Side-chain choices for a minibinder against the DAF-3 MH2 domain

This site on the MH2 domain of the Caenorhabditis elegans Smad protein DAF-3 posed a mixed chemical problem: a binder had to cover aromatic, aliphatic and methionine side chains while accommodating the charged groups among them. Every structure and outcome here was computed, and none was measured at the bench.

Target sequence: WGTIVYYEKNLQIGEKKCSRGNFHVDGGFICSENRYSLGLEPNPIREPVAFKVRKAIVDGIRFSYKKDGSVWLQNRMKYPVFVTSGYLDEQSGGLKKDKVHKVYGCASIKTFGFNVSKQIIRDALLSKQMATMYLQGKLTPMNYIYEKKTQEELRREATRTTDSLAKYCCVRVSFCKGFGEAYPERPSIHDCPVWIELKINIAYDFMDSICQYITNCFEPLGME

Starting binder: GLKIEAMIFGDNYDDVKAFYEELVKNKGTRPPDEVAVDFFENNDVKNWPVVFLFFMIAQKQGLEHAKKILEELEKQQ

Modelled complex:
Amino acid sequence: WGTIVYYEKNLQIGEKKCSRGNFHVDGGFICSENRYSLGLEPNPIREPVAFKVRKAIVDGIRFSYKKDGSVWLQNRMKYPVFVTSGYLDEQSGGLKKDKVHKVYGCASIKTFGFNVSKQIIRDALLSKQMATMYLQGKLTPMNYIYEKKTQEELRREATRTTDSLAKYCCVRVSFCKGFGEAYPERPSIHDCPVWIELKINIAYDFMDSICQYITNCFEPLGME
Amino acid sequence: GLKIEAMIFGDNYDDVKAFYEELVKNKGTRPPDEVAVDFFENNDVKNWPVVFLFFMIAQKQGLEHAKKILEELEKQQ
Repeated sequence: WGTIVYYEKNLQIGEKKCSRGNFHVDGGFICSENRYSLGLEPNPIREPVAFKVRKAIVDGIRFSYKKDGSVWLQNRMKYPVFVTSGYLDEQSGGLKKDKVHKVYGCASIKTFGFNVSKQIIRDALLSKQMATMYLQGKLTPMNYIYEKKTQEELRREATRTTDSLAKYCCVRVSFCKGFGEAYPERPSIHDCPVWIELKINIAYDFMDSICQYITNCFEPLGME
Repeated sequence: GLKIEAMIFGDNYDDVKAFYEELVKNKGTRPPDEVAVDFFENNDVKNWPVVFLFFMIAQKQGLEHAKKILEELEKQQ
């Protein structure tokens, strides 16, 4: 149902597929179908702070993948974890991009909701398609709807990439170390010594499928 | 196919259904483009890009295919 990618700052160290509905990421030494244990993952250039954080993980975190496509995180550590996702940004009103959520030991948070994320992805991709068609003079008869938008708004919508939507398909977790506005020494998760990205299959599959569906609906067959 | 359409249109069922009914009612009597403009001007369509995608499907793939999409959406209500 997903893939966990393990990072230390900008270095991808390893990855593991999530095959079980309850999936653990911990500091142990034995992986299984329900567990990614980070203890044996090598890094020849590992920093001293990364060694310290890795030793502190121990019981780690648990992801719970629900039947409705929701993903919950439980922190099983003594130390906090710091979480971001496009889903969490939308639940917080969308004014702050990449808002960091501190999750204390024994606490749980809903990190992803498929119903919310698919609506955002759909609306962004359709907005891109409509803006592109308007700028090409191909949105007739609906061009009058766009007469209220500025050229800057239209260009921004038309140039939006699928990479900008990937945050609605994933969850990022930093172990023990915070980032963003509250931590000036780590303005980005890429400054964190030990972190992971959970990639959620149904969200990526939907984004790919709807991109193809929109393209097929609005492109000529090449015979005319 | 039909599963992806349900994910695209499902939360706009009422507007999609109302628009489909106007397209059928006016088939052969009014240009579809005119029907679409009147519908969007005279109704509070909350997500017009989704409803416009449905219009494009109805124009390119026919009202029979549009009806099948609508029937699948009805099963999910």

The binder had 77 residues, so every residue numbered above 100 belongs to the target. Initially, binder helix 1 lay against Phe114, Phe206, Ile210 and Tyr213, and Asp11 in the following loop formed a salt bridge with Arg122. Helix 3 met the loop around Pro141, while helix 4 covered Leu126, Met130, Ile145 and Phe218. Each design was compared with the parent sequence, meaning the best one up to that point.

The predicted binding outcome for E41K, relative to the start, was a gain. This helix 3 position rested against Tyr144 as either glutamate or lysine. The charge reversal may have helped, but the contacts did not show how. This design became the parent sequence.

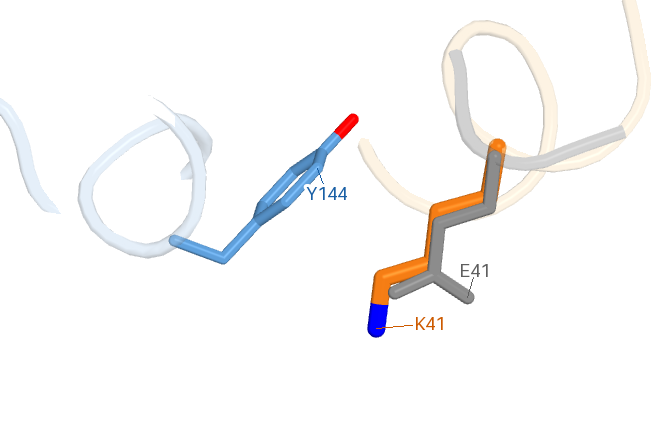
E41K beside Tyr144, with the old side chain gray, the new one orange and the target residue blue. Throughout, dashed lines are the polar contacts of just the one model drawn; the discussion ignores those that don't recur across predictions.

Next came V37L, which diminished predicted binding. Leucine touched Pro141 as valine had, but Phe52 lost Met142, and Ile4 lost Phe206 and Tyr213. The longer side chain may have shifted how the binder sat. Val37 stayed.

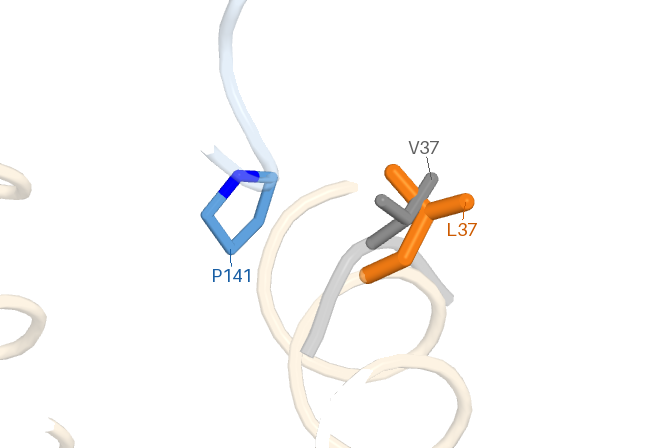
V37L with target Pro141.

With M7N/V37I/K41Y, modelled binding held. Asn7 gave up methionine's contact with Phe114 but kept Phe206 and hydrogen-bonded to Lys118, possibly an even trade. Ile37 and Tyr41 retained their predecessors' partners, Pro141 and Tyr144. The parent sequence was kept.

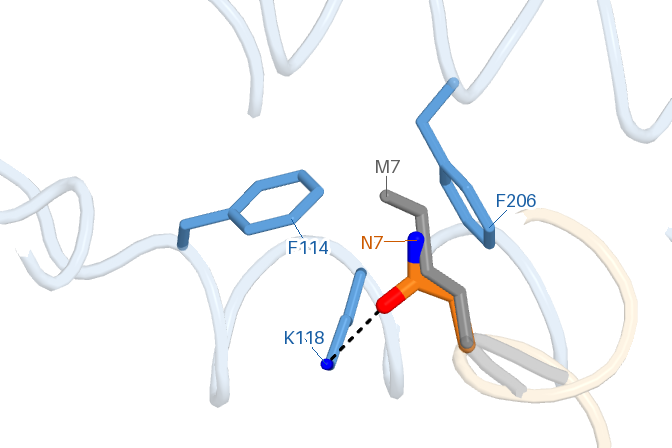
M7N among target Phe114, Lys118 and Phe206.

For F40Y, the computed outcome was probably a loss. With its added hydroxyl, this helix 3 ring left Met142 for Tyr144 and Ile145, while Trp48 lost Met130 and Tyr146. The more polar ring may have disturbed its neighbours' packing, and it was not adopted.

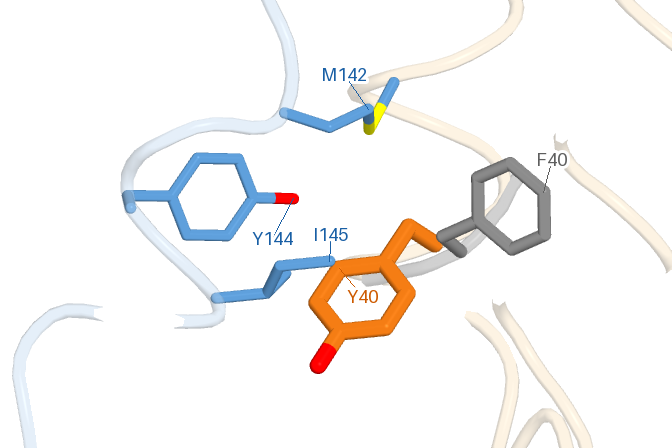
F40Y with target Met142, Tyr144 and Ile145.

The next design carried V24E/V37A/W48P, and predicted binding was enhanced. At the start of helix 4, Pro48 kept Met142 and Ile145 but surrendered tryptophan's contacts with Met130 and Tyr146. Ala37 only grazed Pro141, which Phe40 now reached, and Glu24 in helix 2 had no lasting target contact. Proline often suits a helix's first turn, and smaller side chains may have let the target loop settle closer, though no substitution was isolated. All three were carried forward.

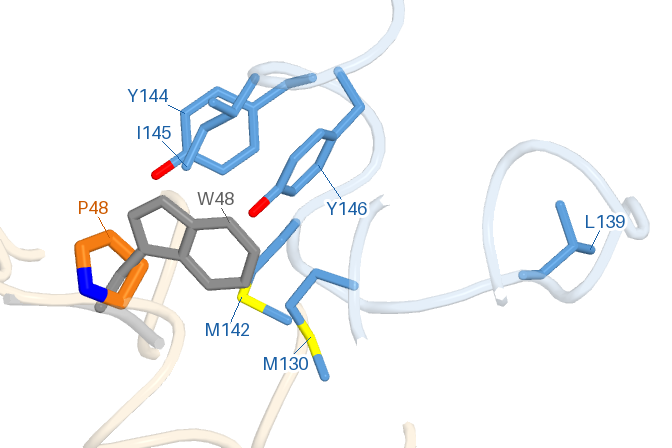
W48P with target residues including Met130, Met142, Ile145 and Tyr146.

Binding with F40I was predicted to hold. Isoleucine kept Pro141, lost Met142 and added a backbone hydrogen bond with Tyr144, suggesting that an aromatic ring was dispensable here. The parent sequence retained Phe40.

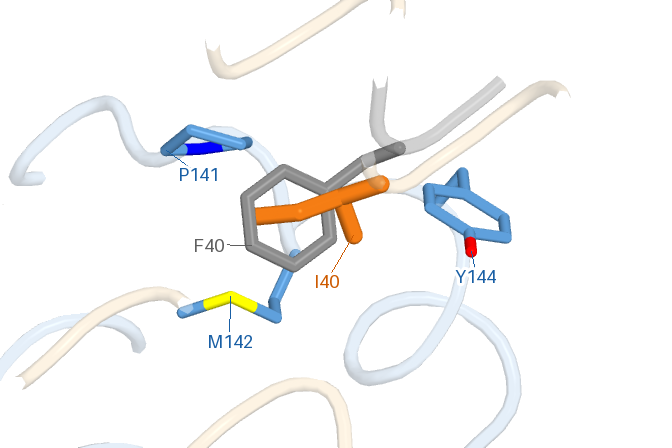
F40I beside target Pro141, Met142 and Tyr144.

Against the parent sequence, the modelled outcome for Q59L was a wash. Neither side chain at this helix 4 position steadily engaged the target. Changes elsewhere, including loss of the hydrogen bond from Lys60 to the Asn216 backbone, had no evident net cost. Gln59 remained.

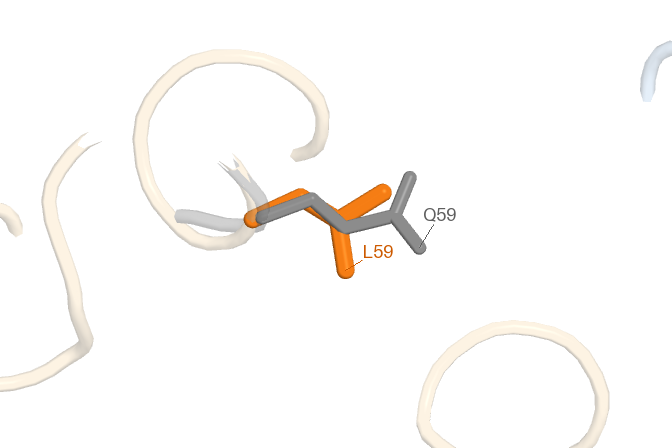
Q59L, with no target residue near enough to draw.

When F19L/A36F/I57T/Q61K was examined, predicted binding was slightly enhanced. Phe36 lay against Pro141, which alanine had hardly reached, and Thr57 replaced nonpolar contact with Tyr213 by a hydrogen bond. Lys61 merely brushed that tyrosine, and Leu19 had no steady target partner. Either the ring stacked near proline or the new hydroxyl could plausibly have helped, but their effects were not separated. All four entered the parent sequence.

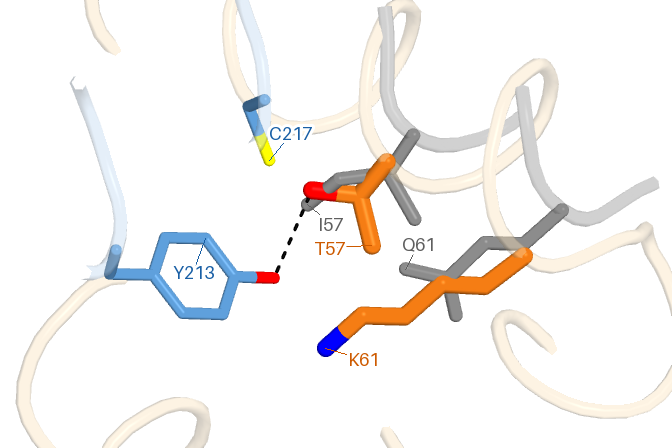
I57T/Q61K near target Tyr213 and Cys217.

With E5W/N12Y/P49I, computed binding worsened greatly. Trp5 still touched Tyr213 but lacked glutamate's hydrogen bond to it. Tyr12 hydrogen-bonded to Arg122, while the salt bridge from Asp11 to that arginine disappeared. Ile49 kept Leu126 but exchanged Met130 for Met142, Ile145 and Tyr146. Disrupted polar pairing, altered seating of helix 4, or both may have been responsible. The design was dropped.

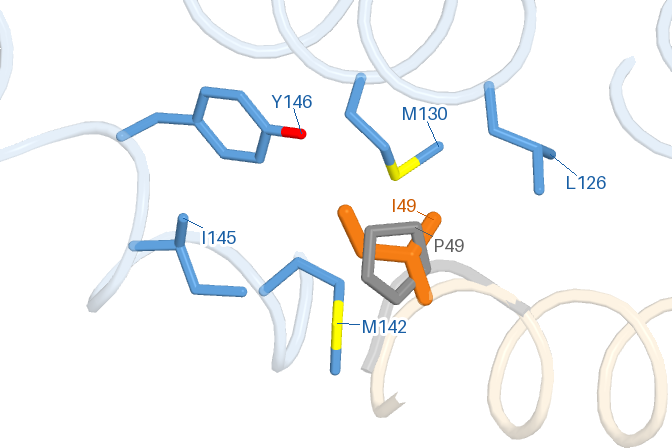
P49I among target Leu126, Met130, Met142, Ile145 and Tyr146.

The expected binding outcome for I4L/N12E/E24I/L73I was a wash. Leu4 kept Phe206 and Ser209 and added Tyr213, Glu12 only skimmed Arg122 as asparagine had, and positions 24 and 73 made no regular target contact. The interface changed little, and the parent sequence stood.

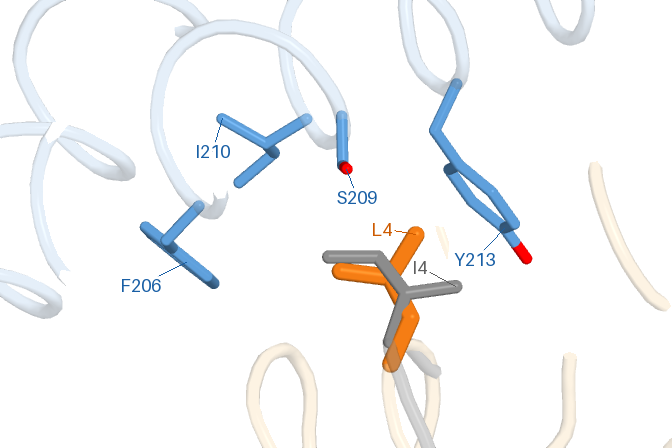
I4L with target Phe206, Ser209, Ile210 and Tyr213.

Then came P49I/F52E/L53S, which diminished modelled binding. All three sat on the contact face of helix 4. Glu52 hydrogen-bonded to Thr140 and Tyr146 but lost Phe218, Ser53 lost Cys217 and Phe218, and Ile49 lost Met130. The new polar bonds probably could not repay the missing hydrophobic cover and the cost of putting a carboxylate between methionines. None was kept.

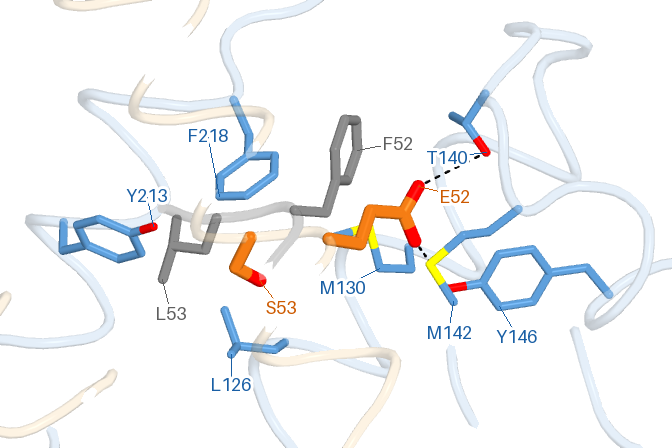
F52E/L53S with target residues including Met130, Thr140, Tyr146, Tyr213 and Phe218.

Predicted binding with M7L held. Leucine met Phe114 and Phe206 just as methionine had, consistent with these rings accepting either similarly sized nonpolar side chain. Met7 stayed in the parent sequence.

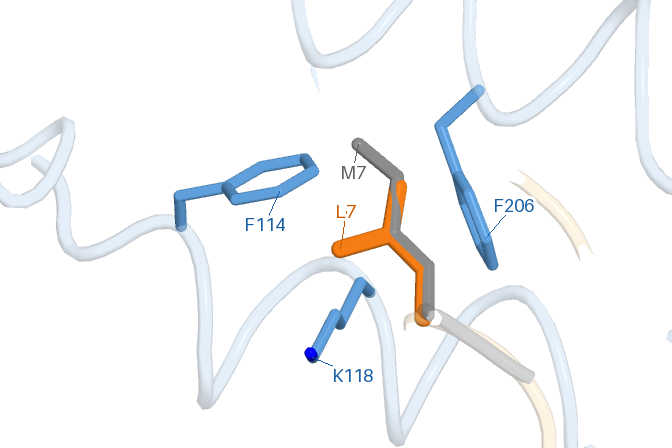
M7L beside target Phe114, Lys118 and Phe206.

For I4L alone, the computed result was a wash. Moving the side chain's branch point preserved contact with Phe206 and Ser209 and again brought Tyr213 within reach, without apparent benefit. Ile4 was retained.

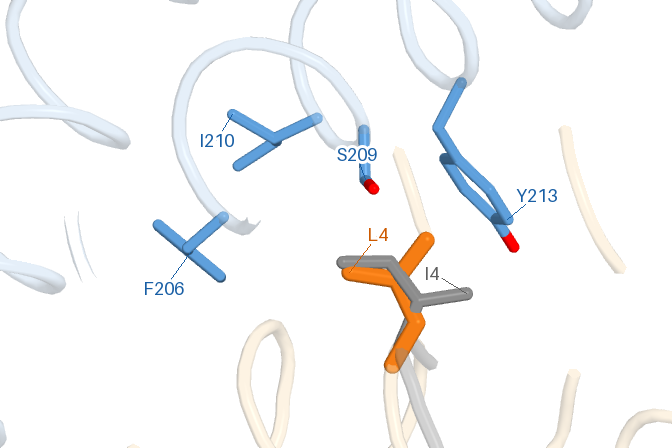
I4L against target Phe206, Ser209, Ile210 and Tyr213.

Another design combined P49W/V50Q/L53S, and predicted binding was sharply diminished. Trp49 kept Leu126 and Met130 and hydrogen-bonded to Tyr146, but Gln50 lost Leu126 and scarcely reached Arg122. Ser53 again gave up Cys217 and Phe218. In helix 1, the hydrogen bond from Glu5 to Tyr213 vanished, and the backbone bond with Arg122 moved from Ile8 to Met7. Added bulk beside two newly polar residues may have unseated the hydrophobic face of helix 4. The parent sequence was unchanged.

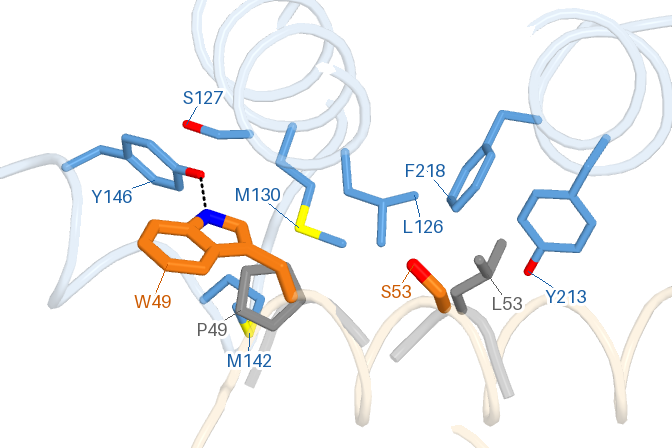
P49W/L53S with target residues including Leu126, Met130, Tyr146, Tyr213 and Phe218.

With I4L/N12E/E21K, binding was expected to hold. Leu4 once more added Tyr213, Glu12 stayed at the fringe of Arg122, and the charge reversal at position 21 in helix 2 involved no steady target contact. These substitutions were not carried forward.

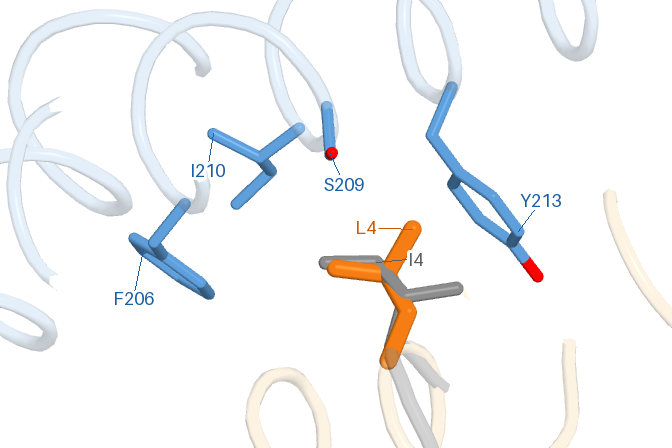
I4L and the surrounding target residues Phe206, Ser209, Ile210 and Tyr213.

Relative to the parent sequence, the predicted outcome for M7I/D11Y/P48W was a loss. Ile7 exchanged Phe114 for Lys118. Tyr11 hydrogen-bonded to Asn115 but forfeited aspartate's salt bridge with Arg122 and hydrogen bond to Gln119. Trp48 reached more of the target than proline had, adding Met130, Leu139 and Tyr146. The lost charge pair and the restored bulk were both plausible causes, and the design was set aside.

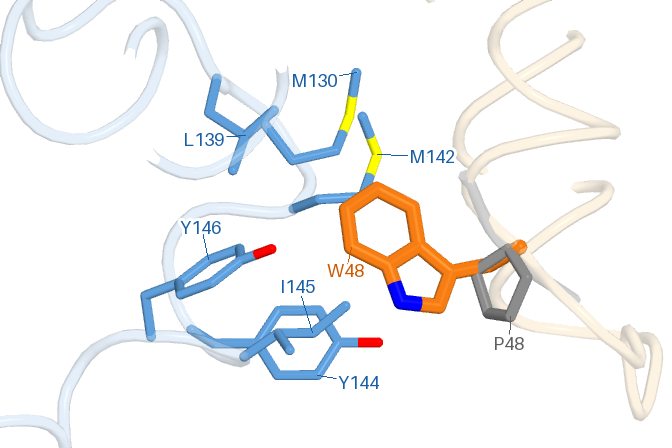
P48W with target residues including Met130, Leu139, Met142, Ile145 and Tyr146.

The best design overall carried F19L/V24E/A36F/V37A/E41K/W48P/I57T/Q61K. It was predicted to bind far better than the start, with a confidently modelled interface.

Final sequence: GLKIEAMIFGDNYDDVKALYEELEKNKGTRPPDEVFADFFKNNDVKNPPVVFLFFMTAQKKGLEHAKKILEELEKQQ

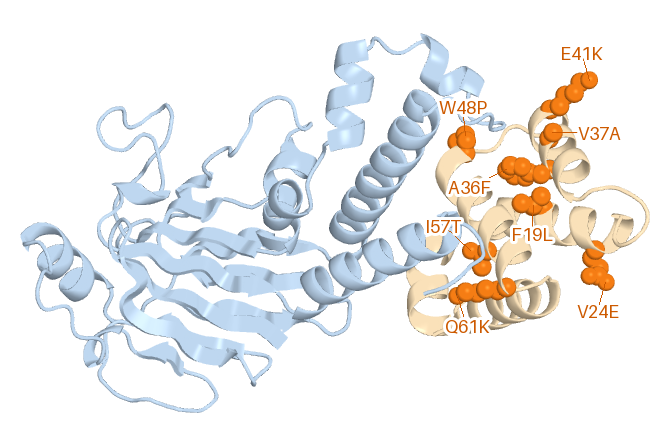
The final complex, with the target pale blue, the binder pale orange and side chains that differ from the start as orange spheres.

The predictions favored a hydrophobic face on helix 4, with Pro49, Val50, Phe52, Leu53 and Met56 covering target Leu126, Met130 and Phe218. Around it, they favored matched polar groups: Asp11 for Arg122 and Gln119, and Glu5, perhaps with Thr57, for Tyr213. Near the target's Pro141 loop, the preferred combination was Phe36, a small residue at 37, phenylalanine or isoleucine at 40, Lys41 and Pro48, although only E41K was shown to help by itself. Facing Phe206, position 4 accepted isoleucine or leucine, and position 7 accepted methionine or leucine.

The predictions argued against leucine at 37 and probably tyrosine at 40. They also disfavored combinations that replaced Pro49, made positions 50, 52 or 53 polar, or broke the Asp11 salt bridge, even when the new side chains found other contacts on the target.